# Shaping a minibinder against an OsmC family protein

Our target is an OsmC family protein from Bacteroidota, or possibly one domain of it: MTSKTYPVTVTIGQNGFTSEIKAGNHNLKADEPTAVGGNDLGPSPYDLLLSSLGACTAMTLKMYASRKGWDLKEVVVELSHSKDYYKDCMDCEETGTKVDLIERQIHIKGDLDEKQLERMMKIADKCPVHKTLTSETIIKTTLAE

Our starting design is a 63-residue minibinder: GKYADNPYVSFYIRMWLQRFQGLSEEEALAEMQKLAADFMDVFPDDIKSEEELEQAVLEVIRQ

In silico complex, binder last:
């Protein structure tokens, strides 16, 4: 009998909402802001969601620029999440359907020309986390014995 | 092999393979082949065909 492997474990106890995360061999914390009843000892769940896309984006851009030999010195990715039914779909507003909108603003430092920057913006979409977030996802939940 | 030793190609392949954990080798290869146009766009000098992508993916999986 082969046991299933779970690369990420999140543990929360009886005190507050601060959660301990083990992701592979790395330890992180998650929490909520004090304004919503947390202790602000770590990023919120949505901060972590946005962080995963931001990291994937930045790594993909760096890999690409490095392969091309372009003078990329720094990438900063700024991200936000919101619900919006005005920007992409009039029918969504009329039916009461909202979509999750993630905005990604990319700052690039380095000696790159306008064509190289246009290329970088196209490459930003080509990371696996981006693909997962824009695809249908099934979440299967079970109670461990 | 030349693809597994290429730090850019192998990194990008491994990055995508994380999305296909739990699939058999054959299934993972089939999913990666759907990305062939993107791989040839990202690596025009390294991956020039679906056949070369297949070779590269298999090299990385079997390392």
């Amino acid at each position: 009998m082969t046991s299933k492997t779970y690369p990420v474990t999140v543990t929360i106890g009886q005190n507050g909402f601060t959660s301990e995360i083990k992701a592979g061999n790395h330890n992180l914390k998650a929490d909520e802001p004090t304004a919503v009843g947390g202790n602000d000892l770590g990023p919120s769940p949505y901060d972590l969601l946005l962080s995963s896309l931001g990291a994937c984006t930045a790594m993909t851009l760096k890999m690409y620029a490095s392969r091309k030999g372009w003078d990329l010195k720094e990438v900063v990715v700024e991200l936000s999440h919101s619900k919006d039914y005005y920007k992409d779909c009039m029918d969504c507003e009329e039916t009461g359907t909202k979509v999750d909108l993630i905005e990604r603003q990319i700052h690039i430092k380095g000696d790159l020309d306008e064509k190289q920057l246009e290329r970088m913006m196209k490459i930003a979409d080509k990371c696996p986390v981006h693909k997962t977030l824009t695809s249908e996802t099934i979440i299967k939940t079970t109670l461990a014995e | 092999g030349k693809y597994a030793d290429n730090p850019y190609v192998s990194f990008y392949i491994r990055m995508w393979l994380q999305r296909f954990q739990g699939l058999s080798e054959e299934e993972a290869l089939a999913e990666m082949q759907k990305l062939a146009a993107d791989f040839m766009d990202v690596f025009p000098d390294d991956i020039k065909s679906e056949e070369e992508l297949e070779q590269a993916v298999l090299e990385v999986i079997r390392q």

Let's begin with the site. The target offers a largely nonpolar patch, including Met59, Met63, Tyr64 and Pro128, along with the positive side chains of Arg67, Lys68, Arg119, Lys126 and Lys131. The binder meets it with helix 1, helix 2 and the loop that follows.

Every structure and binding effect here is predicted by computation, and none is measured. Each step mutates the running best, initially our starting design, and is compared with it. Mutations are always in the binder.

## 1. Y8I+R19L+D45W

In helix 1, Tyr8 rests against the target's Met63, Ser66 and Arg67, while Arg19 lies on target Pro128 and Lys131 and hydrogen-bonds to Thr132. Asp45, in the loop, grazes target Arg67.

The computed result is far weaker binding, with no reliable placement of the binder. Losing a broad ring and a hydrogen bond could explain that, but we cannot separate the three mutations. We keep the starting design.

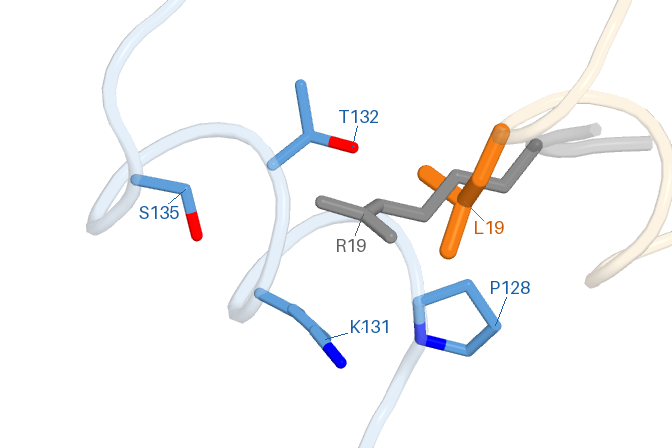
R19L beside target Pro128, Lys131 and Thr132, with the old side chain in gray, the new one in orange and target residues in blue. Throughout, dashed lines are the polar contacts of just the one model drawn; the description keeps to bonds found in a majority of the models.

## 2. Y12I+W16Y+D38E+D41E

On helix 1, Tyr12 touches target Met63 and hydrogen-bonds to the Lys126 backbone, and Trp16 covers target Cys127, Pro128 and Lys131. On helix 2, Asp38 and Asp41 form salt bridges with target Lys126, and Asp41 also holds target Arg119.

When these are applied, binding should weaken greatly, and no convincing complex emerges. The charges are preserved, so smaller side chains at 12 and 16, or longer acids, may spoil the fit.

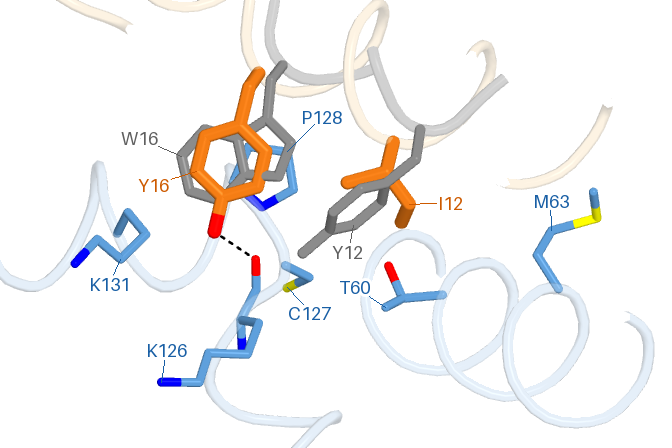
W16Y and Y12I with target Met63, Lys126, Cys127, Pro128 and Lys131.

## 3. R19E

Now we reverse a single charge, at the arginine that meets target Pro128, Lys131 and Thr132.

The mutation severely compromises predicted affinity, leaving the binder's position uncertain. You might expect an acid to suit a neighboring lysine. But glutamate is shorter than arginine and cannot donate its hydrogen bonds, so local fit probably outweighs simple charge matching.

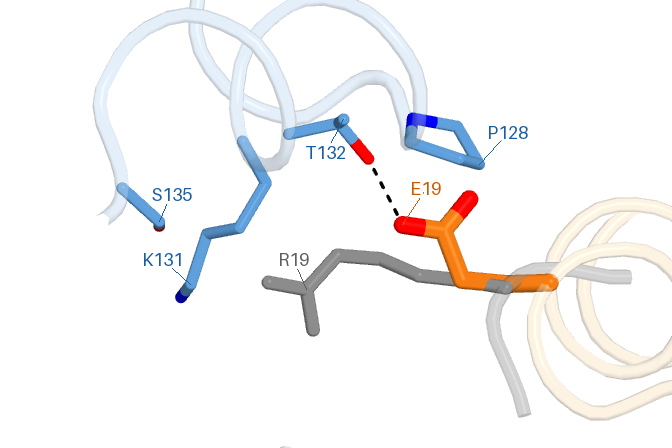
R19E with target Pro128, Lys131, Thr132 and Ser135.

## 4. D38M

Asp38, on helix 2, sits against target Lys126 and pairs with its charge.

Here we compute tighter binding, and D38M enters the running best. Met38 gives up the salt bridge but stays against Lys126, which the binder's Trp16 now touches too. Remember that lysine has a long hydrocarbon stem. Covering it may be worth more than an ion pair that competes with water.

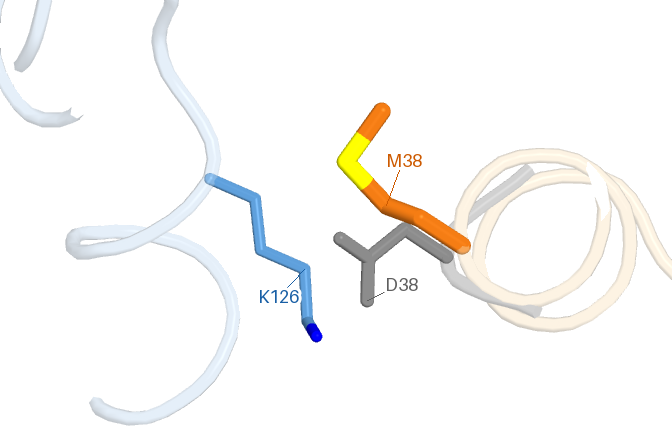
D38M beside target Lys126.

## 5. F20Y+A28K+Q55E

Phe20, Ala28 and Gln55 sit on helices 1, 2 and 3, and none has a lasting contact with the target.

With these changes, binding should weaken, so we leave them behind. The new residues make no lasting contact either. The interface doesn't explain this loss, which might arise within the binder's own fold.

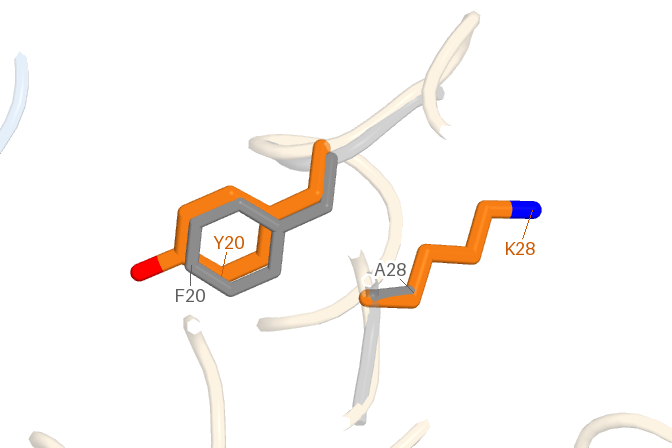
F20Y and A28K, with no target residue near enough to draw.

## 6. A28K+A36D+P44E

Ala28 and Ala36 lie on helix 2, and Pro44 in the loop after it. None consistently touches the target.

This trio boosts predicted affinity, and all three mutations join the running best. Glu44 forms a salt bridge with target Lys68, and so does the binder's Asp45. An acidic loop meeting a basic edge is the likely reason, although P44E is never tested alone.

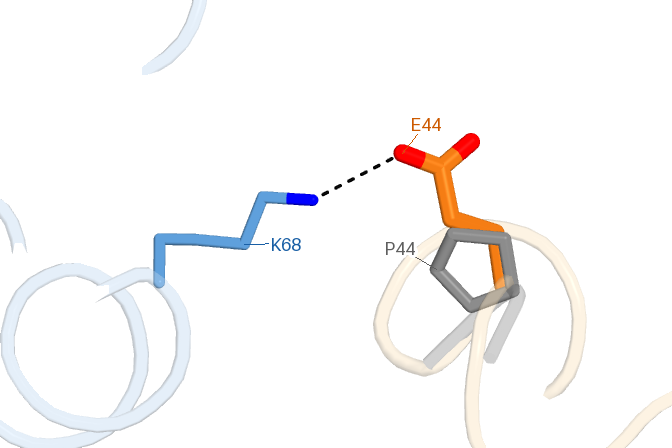
P44E beside target Lys68.

## 7. N6D+F11Y+R19Y+F43R

Asn6, before helix 1, brushes target Arg67. Phe11 covers target Met59 and Met63, and Phe43, on helix 2, covers target Met63 and Arg67. Arg19 holds target Thr132.

The calculation gives much weaker binding and no dependable arrangement of the pair. Polar groups beside the methionines could be costly, as could losing Arg19.

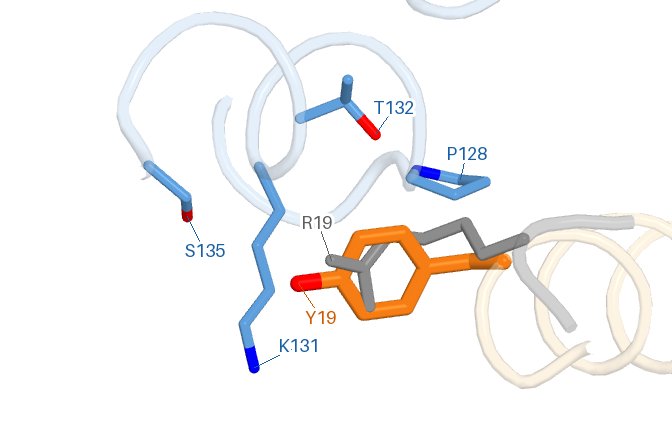
R19Y with target Pro128, Lys131, Thr132 and Ser135.

## 8. R19M+M38W+F43Y

Arg19 reaches target Pro128, Lys131 and Thr132, Met38 lies along target Lys126, and Phe43 meets target Met63 and Arg67.

Once all three change, binding should fall sharply. We get no trustworthy complex to inspect, so the lost hydrogen bond, the bulky tryptophan and the added hydroxyl all remain suspects.

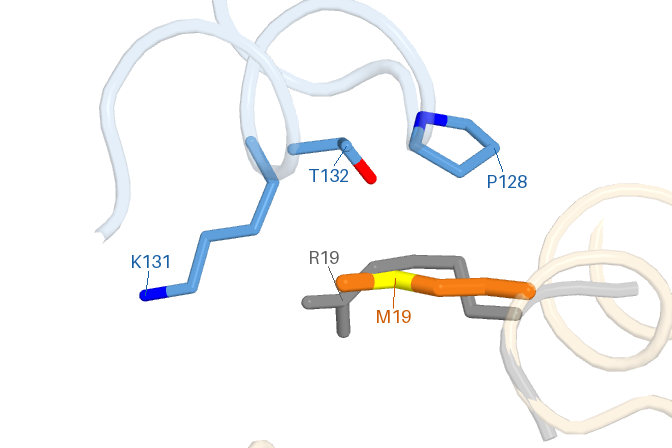
R19M with target Pro128, Lys131 and Thr132.

## 9. F11V+M38L+F43Y+D45E

Phe11 and Phe43 share target Met63, with Phe11 also on target Met59. Met38 touches target Lys126, and Asp45 pairs with target Lys68.

The set heavily compromises modelled affinity. Val11 and Glu45 lose steady contact, and Tyr43 keeps target Arg67 but leaves Met63. Leu38 still reaches target Lys126, though the binder's Trp16 no longer does. Valine is probably too short for the methionine patch, and new contacts elsewhere, such as binder Tyr12 on target Thr60, evidently don't offset the combined losses.

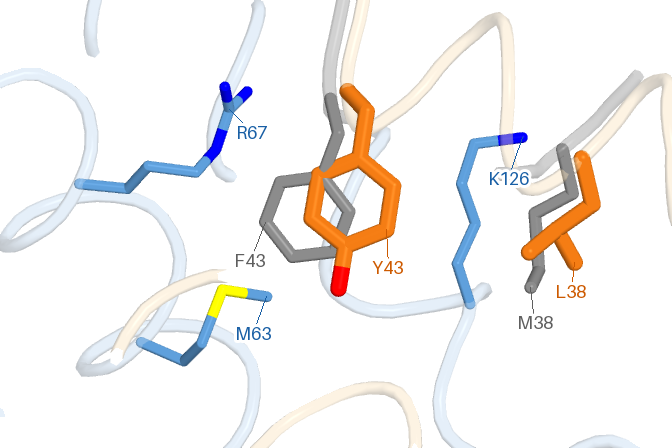
F43Y and M38L with target Met63, Arg67 and Lys126.

## 10. N6Q+M15A+Q21G

Met15, on helix 1, rests on target Pro128. The loop residues Asn6 and Gln21 only skim target Arg67 and Pro7, respectively.

Computed binding is far weaker. Ala15 still touches Pro128, but both glancing contacts go. The binder's Val42 and Asp45 lose target Tyr64 and Lys68, while Glu44 gains target Arg119. Alanine may underfill the interface, and glycine may loosen the end of helix 1.

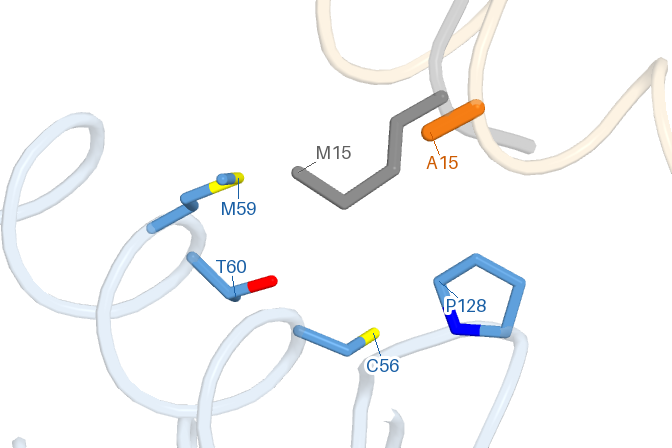
M15A with target Cys56, Met59, Thr60 and Pro128.

## 11. L35N

Leu35 belongs to helix 2 and has no regular partner on the target.

When L35N is applied, binding should weaken. Asn35 just brushes target Lys131, and the binder's Trp16 and Val42 add contacts with target Lys126. Those gains don't explain a loss. Asparagine may support the helix less well in this version of the binder.

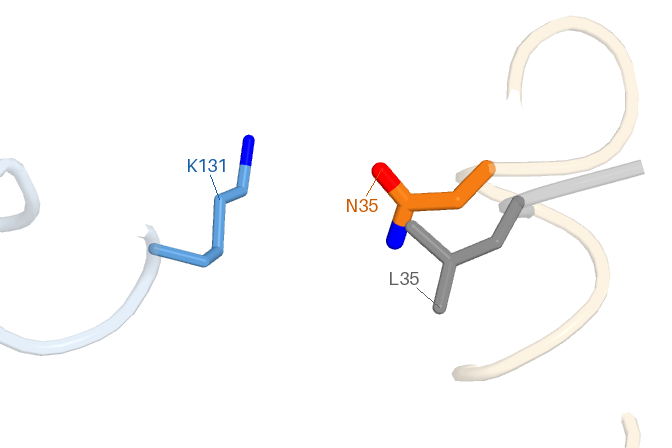
L35N beside target Lys131.

## 12. Y8N+Y12L+M15Y+D41F

Tyr8 and Tyr12 both lean on target Met63, and Met15 on target Pro128. Asp41 holds target Arg119 through a salt bridge and a backbone hydrogen bond.

These mutations cut predicted affinity drastically, and no clear binding mode remains. Removing two rings from helix 1 and adding one elsewhere on it plausibly disrupts its contact face, but we can't single out a cause.

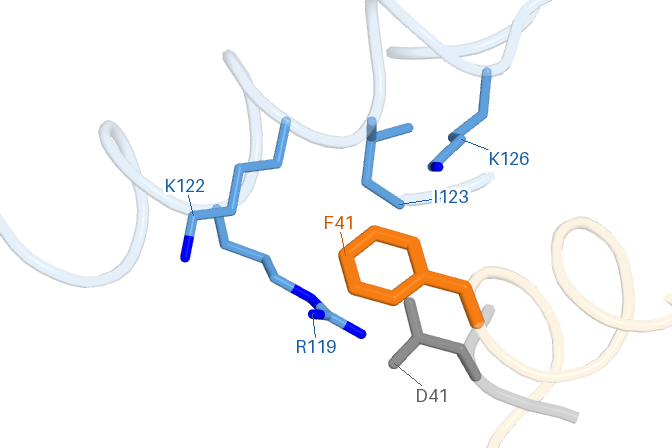
D41F with target Arg119, Lys122, Ile123 and Lys126.

## 13. R19H+V42Y+E44A

Arg19 hydrogen-bonds to target Thr132, Val42 on helix 2 touches target Tyr64, and Glu44 pairs with target Lys68.

We compute much weaker binding, without a credible docked structure. Histidine lacks arginine's reach, tyrosine may crowd valine's space, and alanine cannot form a salt bridge. Any of these could contribute.

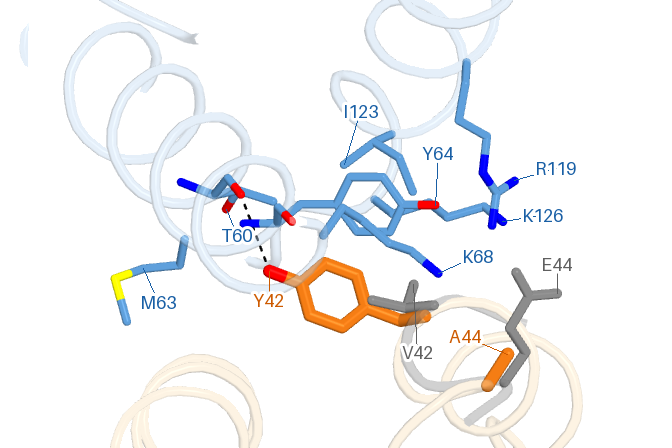
V42Y and E44A with target Met63, Tyr64, Lys68, Arg119 and Lys126.

## 14. F43Y

This time we add just a hydroxyl to Phe43, the ring against target Met63 and Arg67.

With that addition, binding should weaken dramatically. Tyr43 leaves Met63 and only grazes Arg67. A reasonable inference is that this position cannot accommodate a longer ring with a polar tip. The same mutation may account for part of the losses in steps 8 and 9.

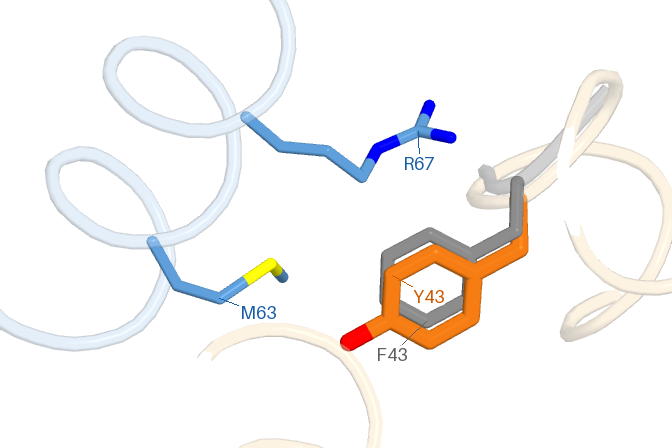
F43Y beside target Met63 and Arg67.

## 15. V57L

Val57 sits on helix 3, with no sustained target contact.

The mutation leaves predicted affinity about the same, so the running best is still that of step 6. Leu57 stays off the target. The binder's Glu44 gains target Tyr64 and Arg119, and Asp46 settles against target Arg67, while Val42 and Phe43 lose target Tyr64 and Met63, respectively. Those shifts may roughly cancel.

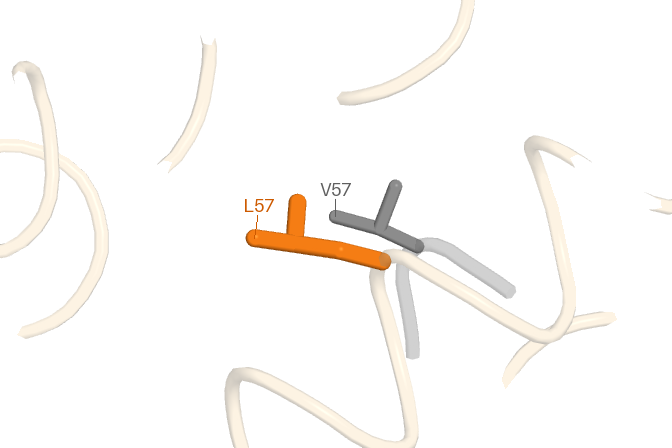
V57L, with no target residue near enough to draw.

## 16. M15K+D41Q+F43V+D46Q

Met15 touches target Pro128, and Phe43 target Met63 and Arg67. Asp41 and the loop's Asp46 pair with target Arg119 and Arg67, respectively.

The prediction is far weaker binding, with no well-defined complex. Removing two acids and adding a lysine probably works against such a positive site, especially with that lysine facing nonpolar surface.

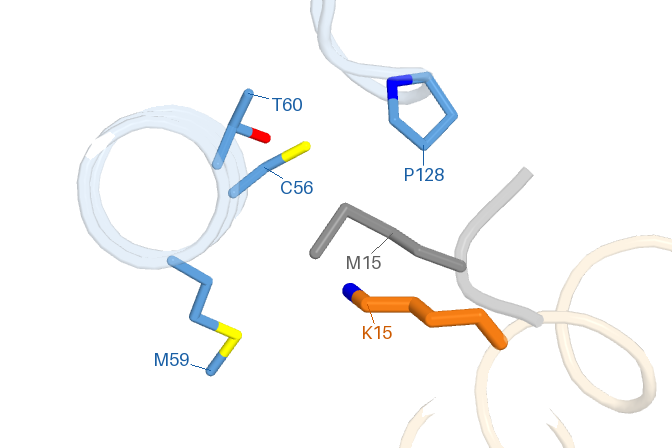
M15K laid onto the earlier design's pose, with target Cys56, Met59, Thr60 and Pro128.

## 17. M15L+R19M+D41F

Met15 and Arg19 share target Pro128, with Arg19 also reaching target Lys131 and Thr132. Asp41 pairs with target Arg119.

After these substitutions, binding should weaken. Leu15 and Met19 preserve the packing, and Phe41 spreads across target Arg119, Lys122, Ile123 and Lys126. Yet the hydrogen bond to Thr132 and the salt bridge from position 41 are gone. Extra nonpolar contact apparently doesn't make up for them.

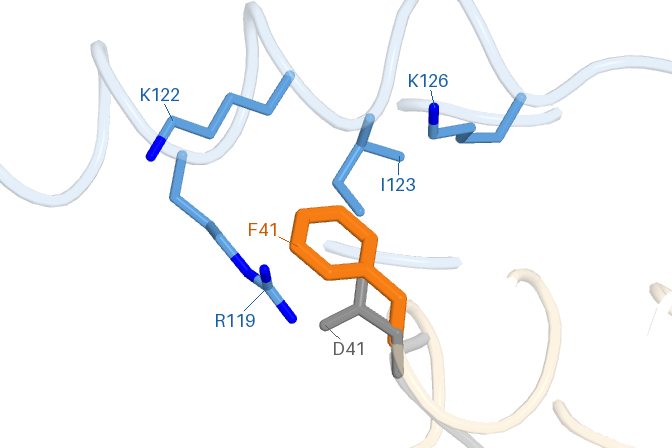
D41F among target Arg119, Lys122, Ile123 and Lys126.

## 18. N6P+R19S+F43K

Asn6 skims target Arg67, Arg19 spans target Pro128, Lys131 and Thr132, and Phe43 rests on target Met63 and Arg67.

The combination badly compromises expected affinity, and the binder cannot be placed with confidence. Serine is probably too short to stand in for arginine, and Lys43 may be repelled by target Arg67.

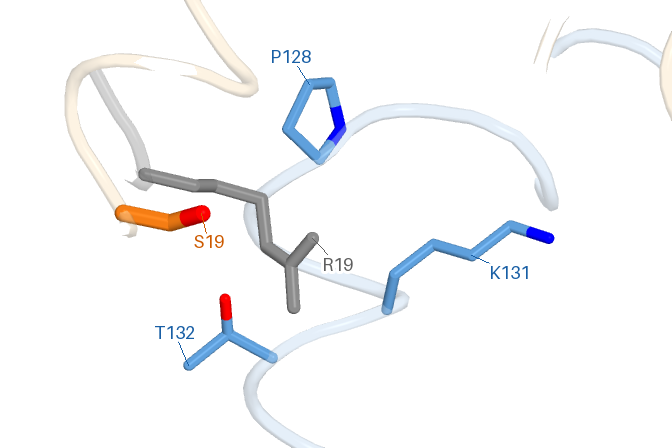
R19S with target Pro128, Lys131 and Thr132.

## 19. L35N+M40L+F43L+V57L

Leu35 and Met40 on helix 2, and Val57 on helix 3, have no steady target partners. Phe43 touches target Met63 and Arg67.

Computed binding is tighter, and all four mutations enter the running best. Asn35 grazes target Lys131, and none of the new leucines makes lasting contact. The binder's Val42 moves from target Tyr64 to Lys126, while Glu44 gains a hydrogen bond to target Tyr64 and a salt bridge with Arg119.

Recall that L35N alone is unfavorable, and that V57L alone is neutral despite giving those same Glu44 contacts. The contacts therefore don't fully explain the gain. Perhaps the mutations together repack the binder, but none can take the credit individually.

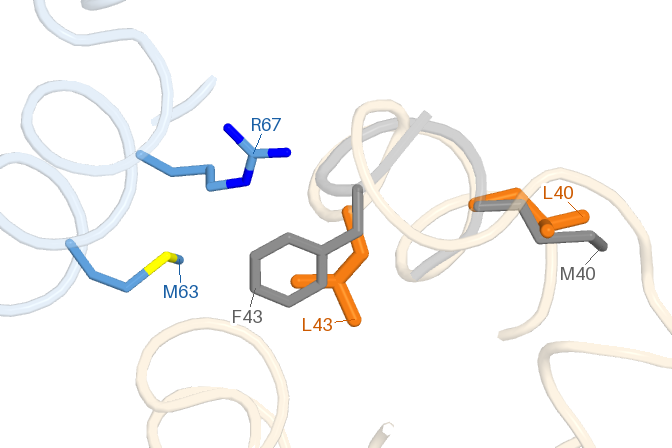
F43L and M40L with target Met63 and Arg67.

## What this target wants

The overall best carries A28K+L35N+A36D+D38M+M40L+F43L+P44E+V57L. It is predicted to bind far better than the start, with a confidently modelled interface.

Here is its sequence: GKYADNPYVSFYIRMWLQRFQGLSEEEKLAEMQKNDAMFLDVLEDDIKSEEELEQALLEVIRQ

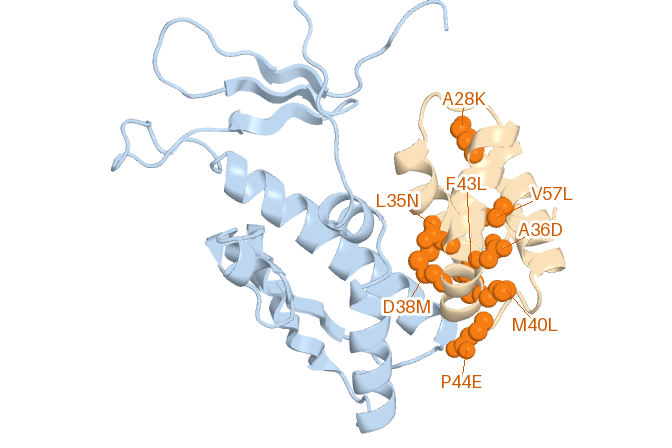
The whole final complex, with the target in pale blue, the binder in pale orange and side chains that differ from the start as orange spheres.

So what do the predictions favor? On helix 1, they favor large aromatic and nonpolar side chains. The binder's Tyr8, Phe11 and Tyr12 gather around target Met63, while Met15 and Trp16 cover target Pro128. Arg19 adds both packing and a hydrogen bond to target Thr132. Every variant that alters this face fares worse, although only position 19 is tested alone.

On helix 2 and the following loop, they favor nonpolar side chains at 38 and 42 against target Lys126, and acids at 41, 44, 45 and 46 to meet target Arg119, Lys68 and Arg67. Position 43 accepts phenylalanine or, in the final combination, leucine.

They argue against shrinking the helix 1 contact residues, reversing the charge at 19, stripping away those acids, or putting tyrosine at 43. Sets that put a positive charge at 43 also fare poorly. Finally, they suggest judging mutations in context, because one that lowers predicted affinity alone can still belong to a better design.